Designing a minibinder for a BC1872 family protein

The target is a BC1872 family protein from Paenibacillus motobuensis. Its binding site combines an exposed strand edge, the adjoining loops and a neighboring helix.

Target sequence: MNRDQIIAKWDGMTPRERDAWVAEDVFGWGAARIKNARIAWELGVCGAETVPYYTTDISAAWAVIEKAEWSAKINYARTNTCANFHRNGWAQFDVHRPTAPEAICLAAIFAKISTVEGAE

Starting binder, 71 residues: QMPFDLPDGGILSIEIDPDKNVTLEVSADGDSYSESYNLDEADEDLSTPAARMRRLRRVVRRVIRRFRRRR

Here is the predicted structure of the unmutated complex.
Amino acid sequence: MNRDQIIAKWDGMTPRERDAWVAEDVFGWGAARIKNARIAWELGVCGAETVPYYTTDISAAWAVIEKAEWSAKINYARTNTCANFHRNGWAQFDVHRPTAPEAICLAAIFAKISTVEGAE
Amino acid sequence: QMPFDLPDGGILSIEIDPDKNVTLEVSADGDSYSESYNLDEADEDLSTPAARMRRLRRVVRRVIRRFRRRR
């Protein structure tokens, strides 16, 4: 996937779909685990595992930063956040989103996809 | 959004590297103030994600407060 394709996919998702993408690509959740967590939530199962609200909760988004093997830089302003993940002089694609959780998560998706493609 | 009281036109920059160094900087109008700390060398127990987030929030508030006092 190139960057334009990632952005287009992201823009077509709901916040919960974005959270699931982060769980899968950044944290390695399998599809069955994600499906089971969604079903348990819909049924109101007490104490059931849920996909964290990575893209809307800054505390959850912080786990994304800590999971990454790259340096992370977040420039927070009142109405916009720019985030990137950076290593060893690698040219970075800055991600600009209205909130820090969204910017962090999308930047982590970019970093993760770049790492996989480079490992080939 | 982070719920911090930034000055008008202010930018809070947070950088975390793989060596666990955290650098925070507030800047506005050509002025800046920054502090750094290391998650593994802090003077408090940062072994849990919740503890690390509480530390970050506290340091961010302090950096913003100190930036404002210098102006």

At the start, the binder's first strand pairs with the target's backbone at Ala72, Ile74 and Tyr76, while the binder's helix rests against target Ile58, Trp62 and Glu66. All mutations are in the binder. The structures and binding effects described here are computed, not measured.

1. What does Met2→Tyr do near the binder's N-terminus? Computed binding is essentially unchanged. Methionine contacts target Ile58 and hydrogen-bonds through its backbone to target Tyr76, whereas tyrosine only grazes target Ala77. Those methionine contacts seem dispensable, but the starting design stays.

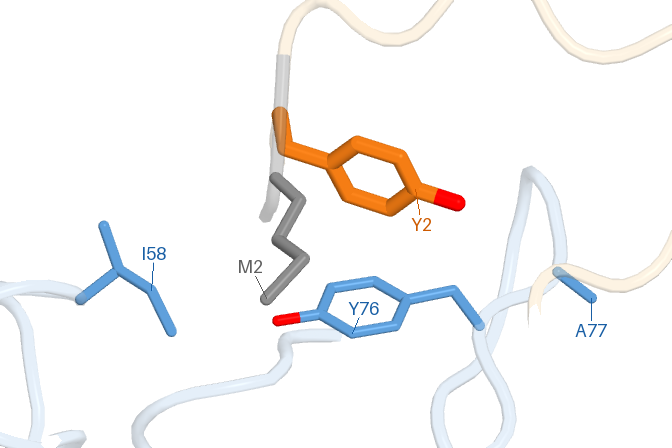
Met2→Tyr is shown with target Ile58, Tyr76 and Ala77, with the old side chain gray, the new one orange and target residues blue. Dashes in these pictures mark polar contacts in a single prediction; only those that persist from model to model count as bonds in the text.

2. How does Pro49→Arg in the binder's helix fare? Predicted affinity increases. Proline has no lasting contact, but arginine hydrogen-bonds to the backbone of target Ser59 and lies against target Trp62 and Ala63. Its long stem and polar tip plausibly suit this surface, and the mutant becomes the best design so far.

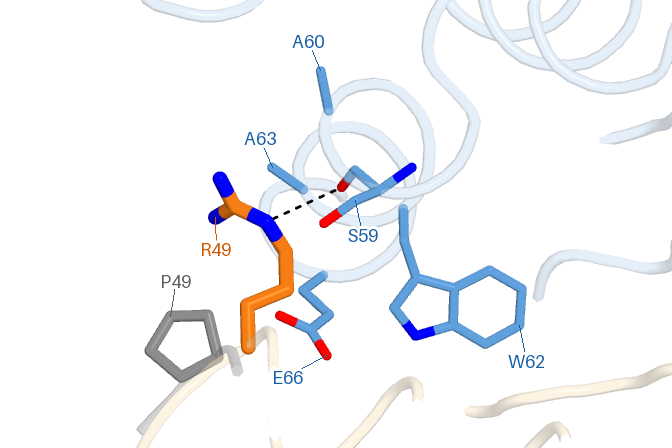
Pro49→Arg is shown with target Ser59, Trp62, Ala63 and Glu66.

3. What if Leu6→Arg in the opening loop accompanies Arg52→Leu in the helix? The pair is computed to be unfavorable and is dropped. Arg6 brings positive charge near target Arg78, whose salt bridge with binder Asp8 disappears. Leu52 touches target Trp62 but gives up the salt bridge to target Glu66. Either electrostatic change could be responsible.

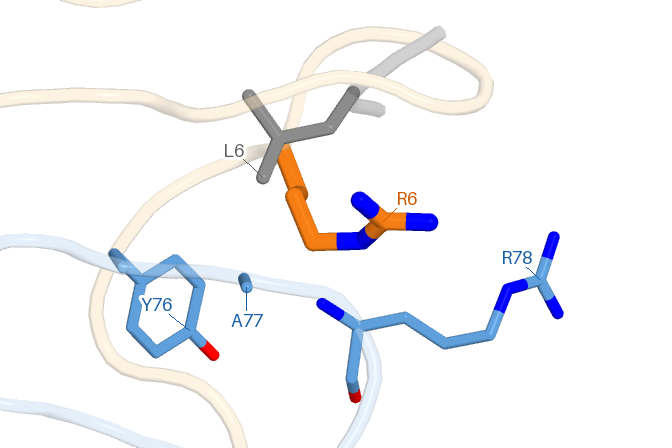
Leu6→Arg is shown with target Tyr76, Ala77 and Arg78.

4. Does Pro3→Glu in the opening loop matter? Predicted affinity holds about level, so proline stays. Neither side chain keeps steady contact with the target, which probably leaves the new charge little to act on.

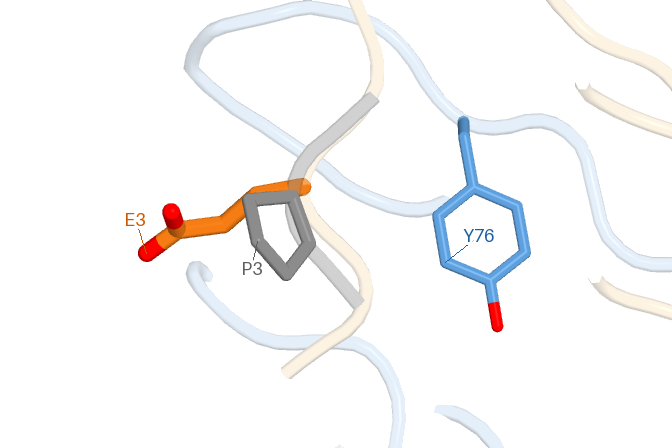
Pro3→Glu is shown with target Tyr76.

5. What follows from Met53→Glu in the helix? Computed binding goes down, and methionine is retained. It lies against target Ile58, Ser59 and Trp62, while glutamate reaches only Ser59. A new hydrogen bond there apparently cannot repay the lost hydrophobic packing, and binder Asp8 also loses its salt bridge.

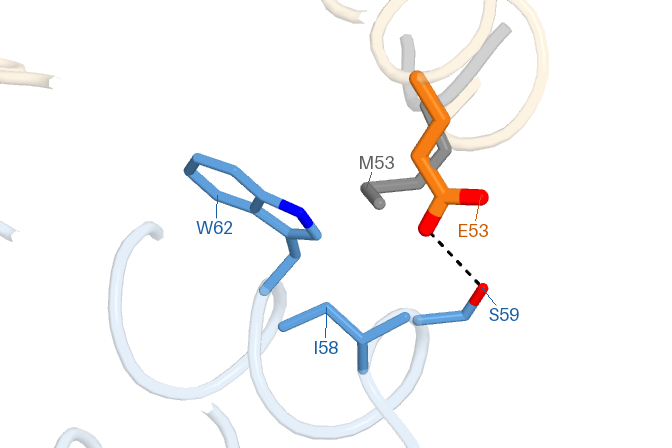
Met53→Glu is shown with target Ile58, Ser59 and Trp62.

6. How do the neighboring helix mutations Arg52→Asn and Met53→Arg perform? They bring a large predicted loss and are discarded. The shorter Asn52 forfeits the salt bridge to target Glu66. Arg53, like glutamate before it, hydrogen-bonds to target Ser59 but leaves target Ile58 and Trp62, suggesting that neither charge suits this patch, although the two mutations' effects cannot be separated.

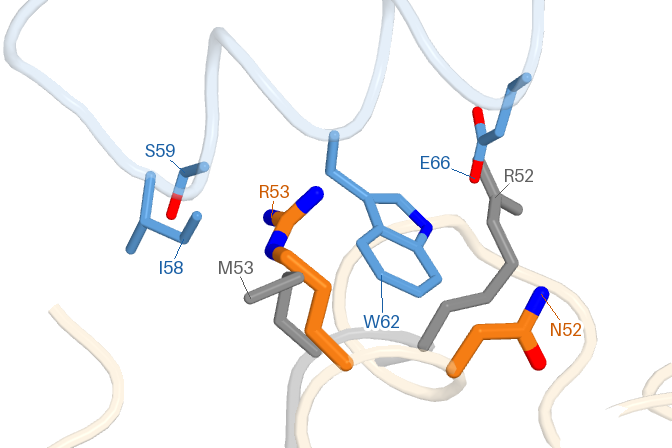
Arg52→Asn and Met53→Arg are shown with target Ile58, Ser59, Trp62 and Glu66.

7. What about Pro7→Lys in the loop with Ile14→Leu in the first strand? The mutant is predicted to bind more weakly and is set aside. Position 7 only brushes target Arg78 either way. Leu14 preserves backbone pairing with target Ile74 and adds packing against it and target Trp62, so these contacts do not explain the loss.

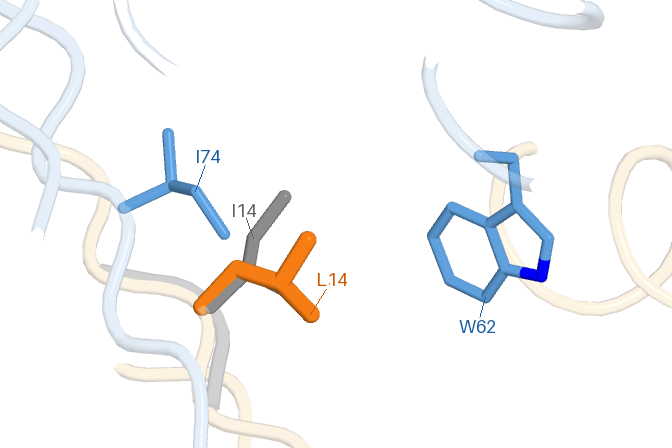
Ile14→Leu is shown with target Trp62 and Ile74.

8. What happens with Leu6→Ile in the loop and Leu12→Val in the strand? Computed binding goes up, and both are carried forward. Ile6 keeps leucine's contacts and adds packing against target Arg78. Val12 retains its backbone bond to target Tyr76 but no longer packs against that residue, while binder Ile14 now does. Valine's beta-branched shape generally favors strands, though either mutation could supply the gain.

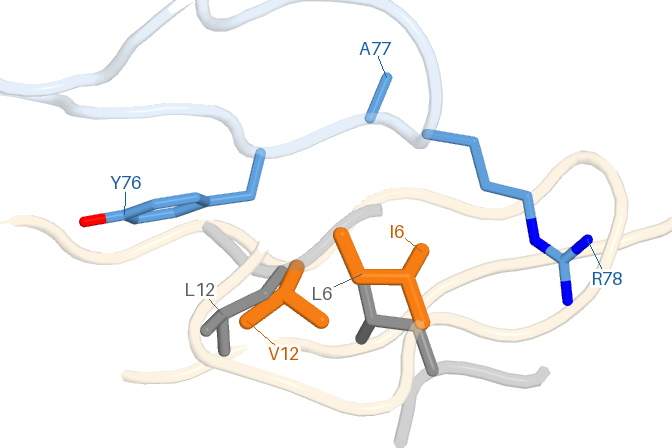
Leu6→Ile and Leu12→Val are shown with target Tyr76, Ala77 and Arg78.

9. What does Arg52→Ala do on its own? Predicted affinity decreases, so arginine stays. Alanine has no steady contact to replace the salt bridge with target Glu66. Binder Arg49 takes up that partner but loses its hydrogen bond to target Ser59, apparently an incomplete substitute.

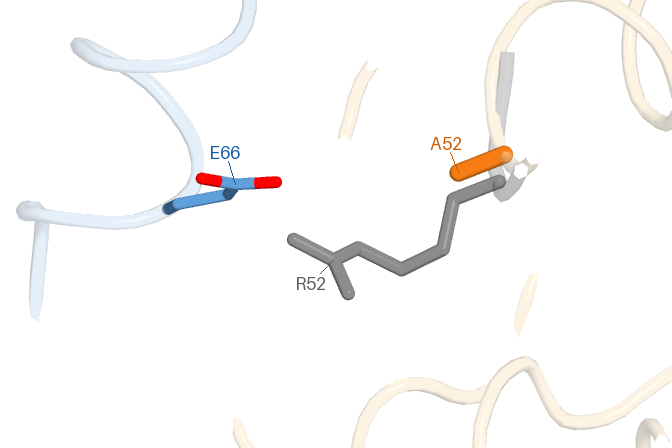
Arg52→Ala is shown with target Glu66.

10. How does the binder respond to Phe4→Ile in the loop and Ile14→Met in the strand? Computed binding goes down sharply, and neither is kept. Position 4 still touches target Tyr76. Met14 keeps its backbone bond but shifts its packing from target Tyr76 to target Trp62 and Ile74. Like leucine, it lacks beta-branching, a possible cost, but neither replacement is tested alone.

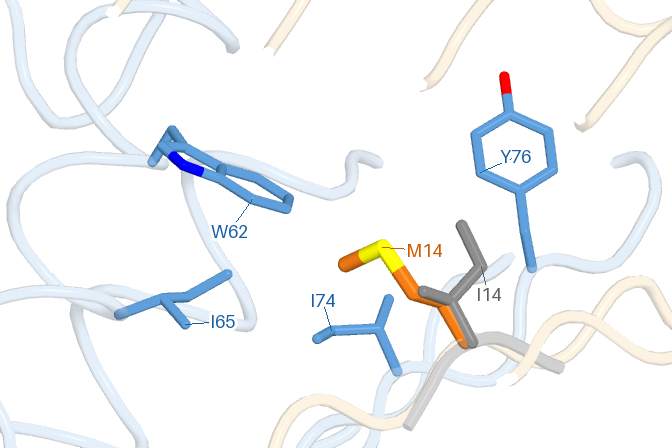
Ile14→Met is shown with target Trp62, Ile65, Ile74 and Tyr76.

11. What is the effect of Ser13→Asn in the middle of the strand? The predicted loss is large, so serine remains. Both residues hydrogen-bond to target Asn75, leaving no explanation in the contacts. Perhaps the larger side chain fits less comfortably beside the paired strands.

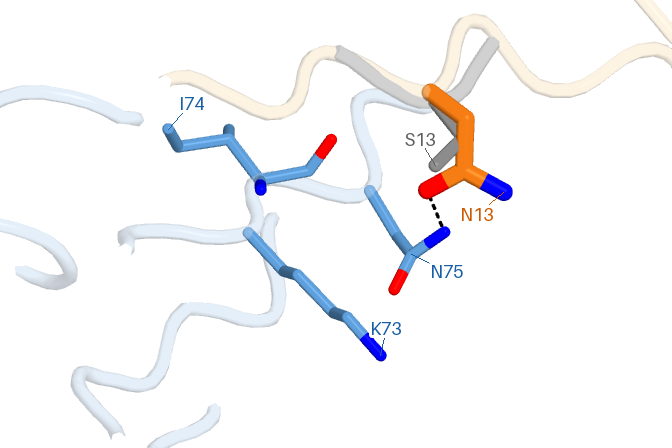
Ser13→Asn is shown with target Lys73, Ile74 and Asn75.

12. What if the helix carries Arg49→Glu and Val59→Arg? This combination is computed to be unfavorable and is dropped. Glu49 still touches target Ala63, but loses arginine's hold on target Ser59 and Trp62 and puts negative charge near target Glu66. Position 59 has no steady contact either way, making position 49 the likelier, though unproven, cause.

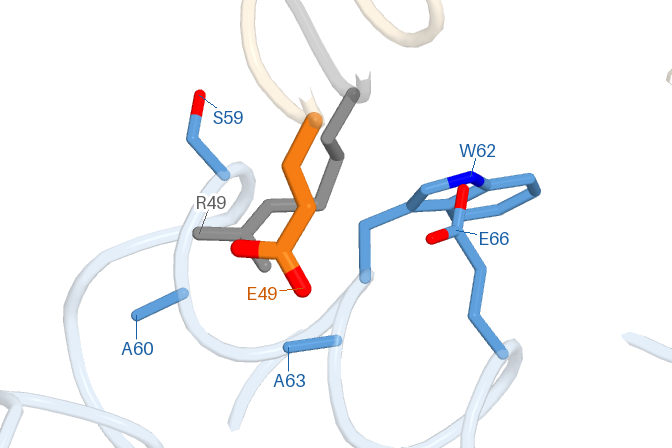
Arg49→Glu is shown with target Ser59, Trp62, Ala63 and Glu66.

13. How do Ser13→His in the strand and Pro18→Thr in the following loop fare? Predicted affinity decreases steeply, and both are discarded. His13 keeps the hydrogen bond to target Asn75 and adds packing there and on target Lys73. Thr18 stays against target Trp70 but trades target Ser71 for Glu69. The result fits a preference for a small residue at 13, although losing proline's rigidity may contribute.

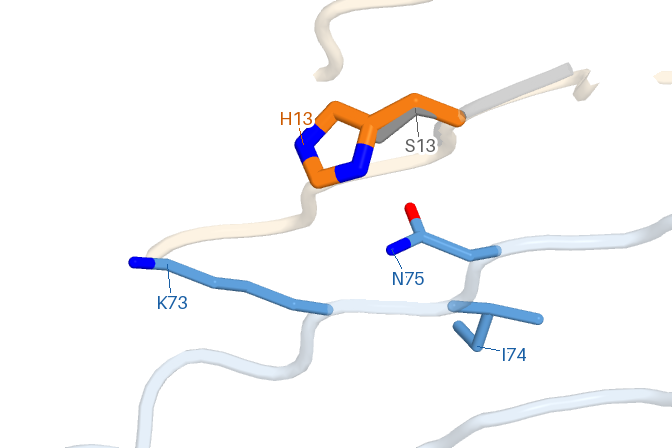
Ser13→His is shown with target Lys73, Ile74 and Asn75.

14. What do Asp17→Trp and Pro18→Trp do where the strand ends? The mutant is predicted to bind more weakly and is not kept. Trp17 rests on target Ser71, which aspartate only skims. Trp18 gains a backbone hydrogen bond to that serine but loses proline's packing against target Trp70 and Ser71. The bulky rings may suit this corner poorly.

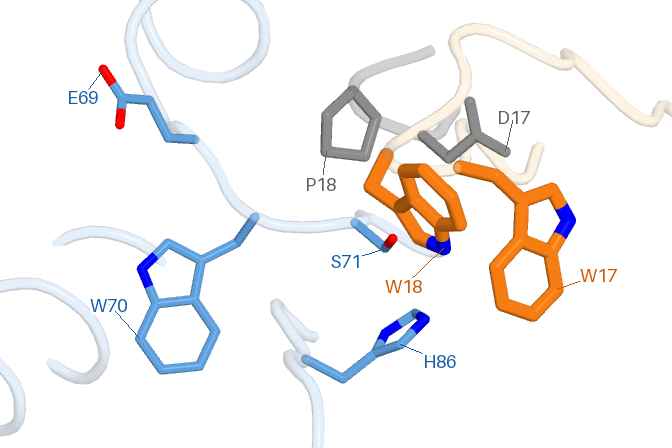
Asp17→Trp and Pro18→Trp are shown with target Glu69, Trp70, Ser71 and His86.

15. Does Pro3→Leu make a difference? Computed binding stays about the same, and the best design so far stands. Like proline and the earlier glutamate, leucine finds no steady partner, suggesting a tolerant loop position.

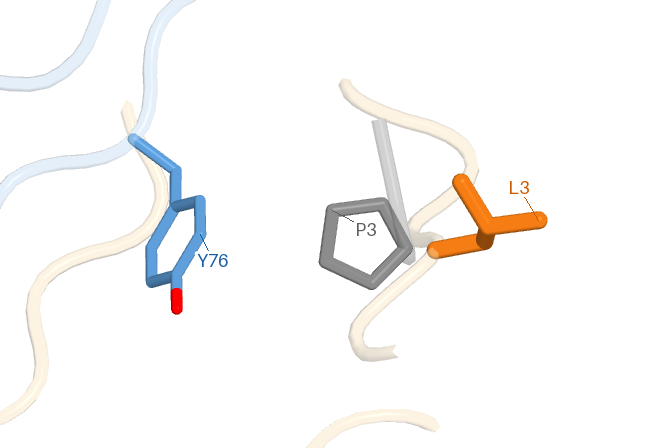
Pro3→Leu is shown with target Tyr76.

16. What comes of Arg52→Tyr in the helix? It gives a predicted loss, so arginine is retained. Tyrosine lies against target Trp62 and Glu66 but cannot form a salt bridge. Together with the alanine mutant, this suggests that charge matters more here than added packing.

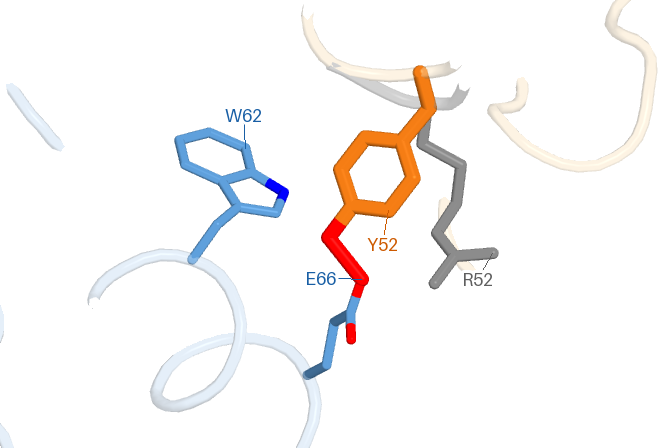
Arg52→Tyr is shown with target Trp62 and Glu66.

17. What happens when Met2→Gln is paired with Pro3→Glu? The pair is computed to be favorable, giving a new best design so far. Met2 by now has no steady contact. Gln2 hydrogen-bonds to target Thr81 and the backbones of target Ala77 and Asn80, and nestles against target Ala77 and Arg78. Glu3 only grazes target Ile58 and Tyr76 and made little difference earlier, so glutamine's amide is the likelier source, though it is never tested alone.

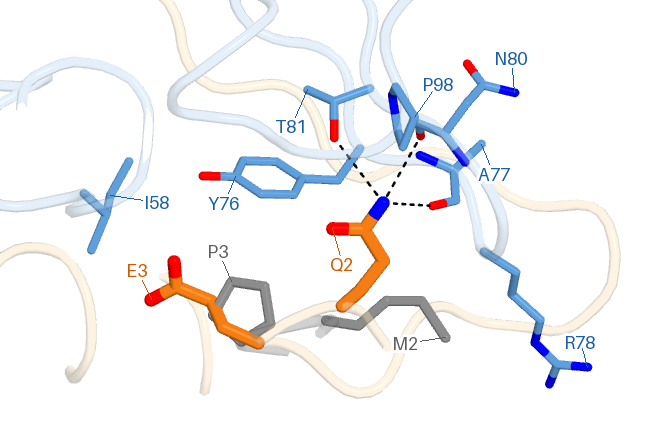
Met2→Gln and Pro3→Glu are shown with target Ile58, Tyr76, Ala77, Arg78, Asn80 and Thr81.

18. How does Gly10→Lys in the loop combine with Asp17→Glu in the strand? Computed binding goes down, and neither is adopted. As before, position 10 only skims target Tyr76 and Ala77, and position 17 target Ser71. Binder Glu3 gains contacts, but binder Ile6 loses its backbone hydrogen bond to target Arg78. Replacing the flexible glycine may distort the loop.

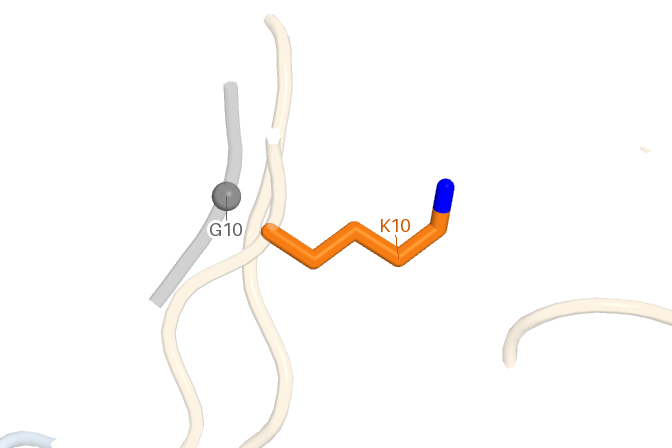
Gly10→Lys is shown with no target residue near enough to draw.

The best design overall is mutant 17, which carries Met2→Gln, Pro3→Glu, Leu6→Ile, Leu12→Val and Pro49→Arg. It is predicted to bind much more tightly than the starting design, with a confidently modelled interface.

Final sequence: QQEFDIPDGGIVSIEIDPDKNVTLEVSADGDSYSESYNLDEADEDLSTRAARMRRLRRVVRRVIRRFRRRR

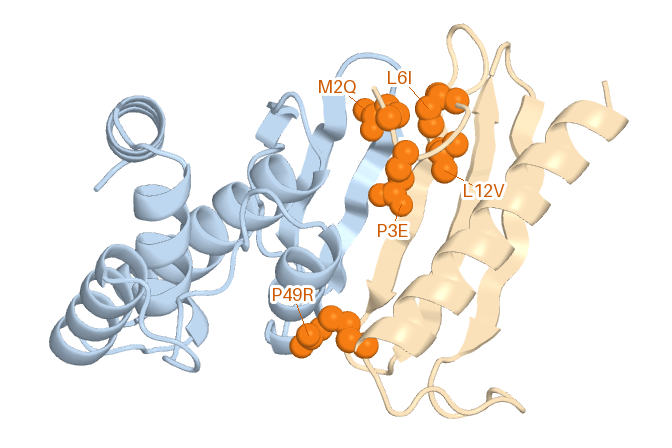
The final complex shows the target in pale blue, the binder in pale orange and the mutated side chains as orange spheres.

For this target, the predictions favor a binder strand whose Val12, Ile14 and Ile16 pair with the backbones of target Tyr76, Ile74 and Ala72, with a small, polar Ser13 facing target Asn75 and Pro18 resting on target Trp70. In the binder's opening loop, they favor a hydrogen-bonding Gln2, hydrophobic Phe4 and Ile6 against target Tyr76, and an acidic Asp8 beside target Arg78, while position 3 is permissive. In the binder's helix, they favor hydrophobic Met53 and Leu56 over target Trp62, and arginines at 49 and 52, both of which form salt bridges with target Glu66 in the final model.

The predictions argue most directly against enlarging binder Ser13 or removing the charge of binder Arg52, and against an acid at binder position 53. Paired mutations also caution against replacing binder Gly10, Ile14 or Pro18, and against placing like charges beside target Glu66 or Arg78. Extra contacts alone do not ensure a predicted gain.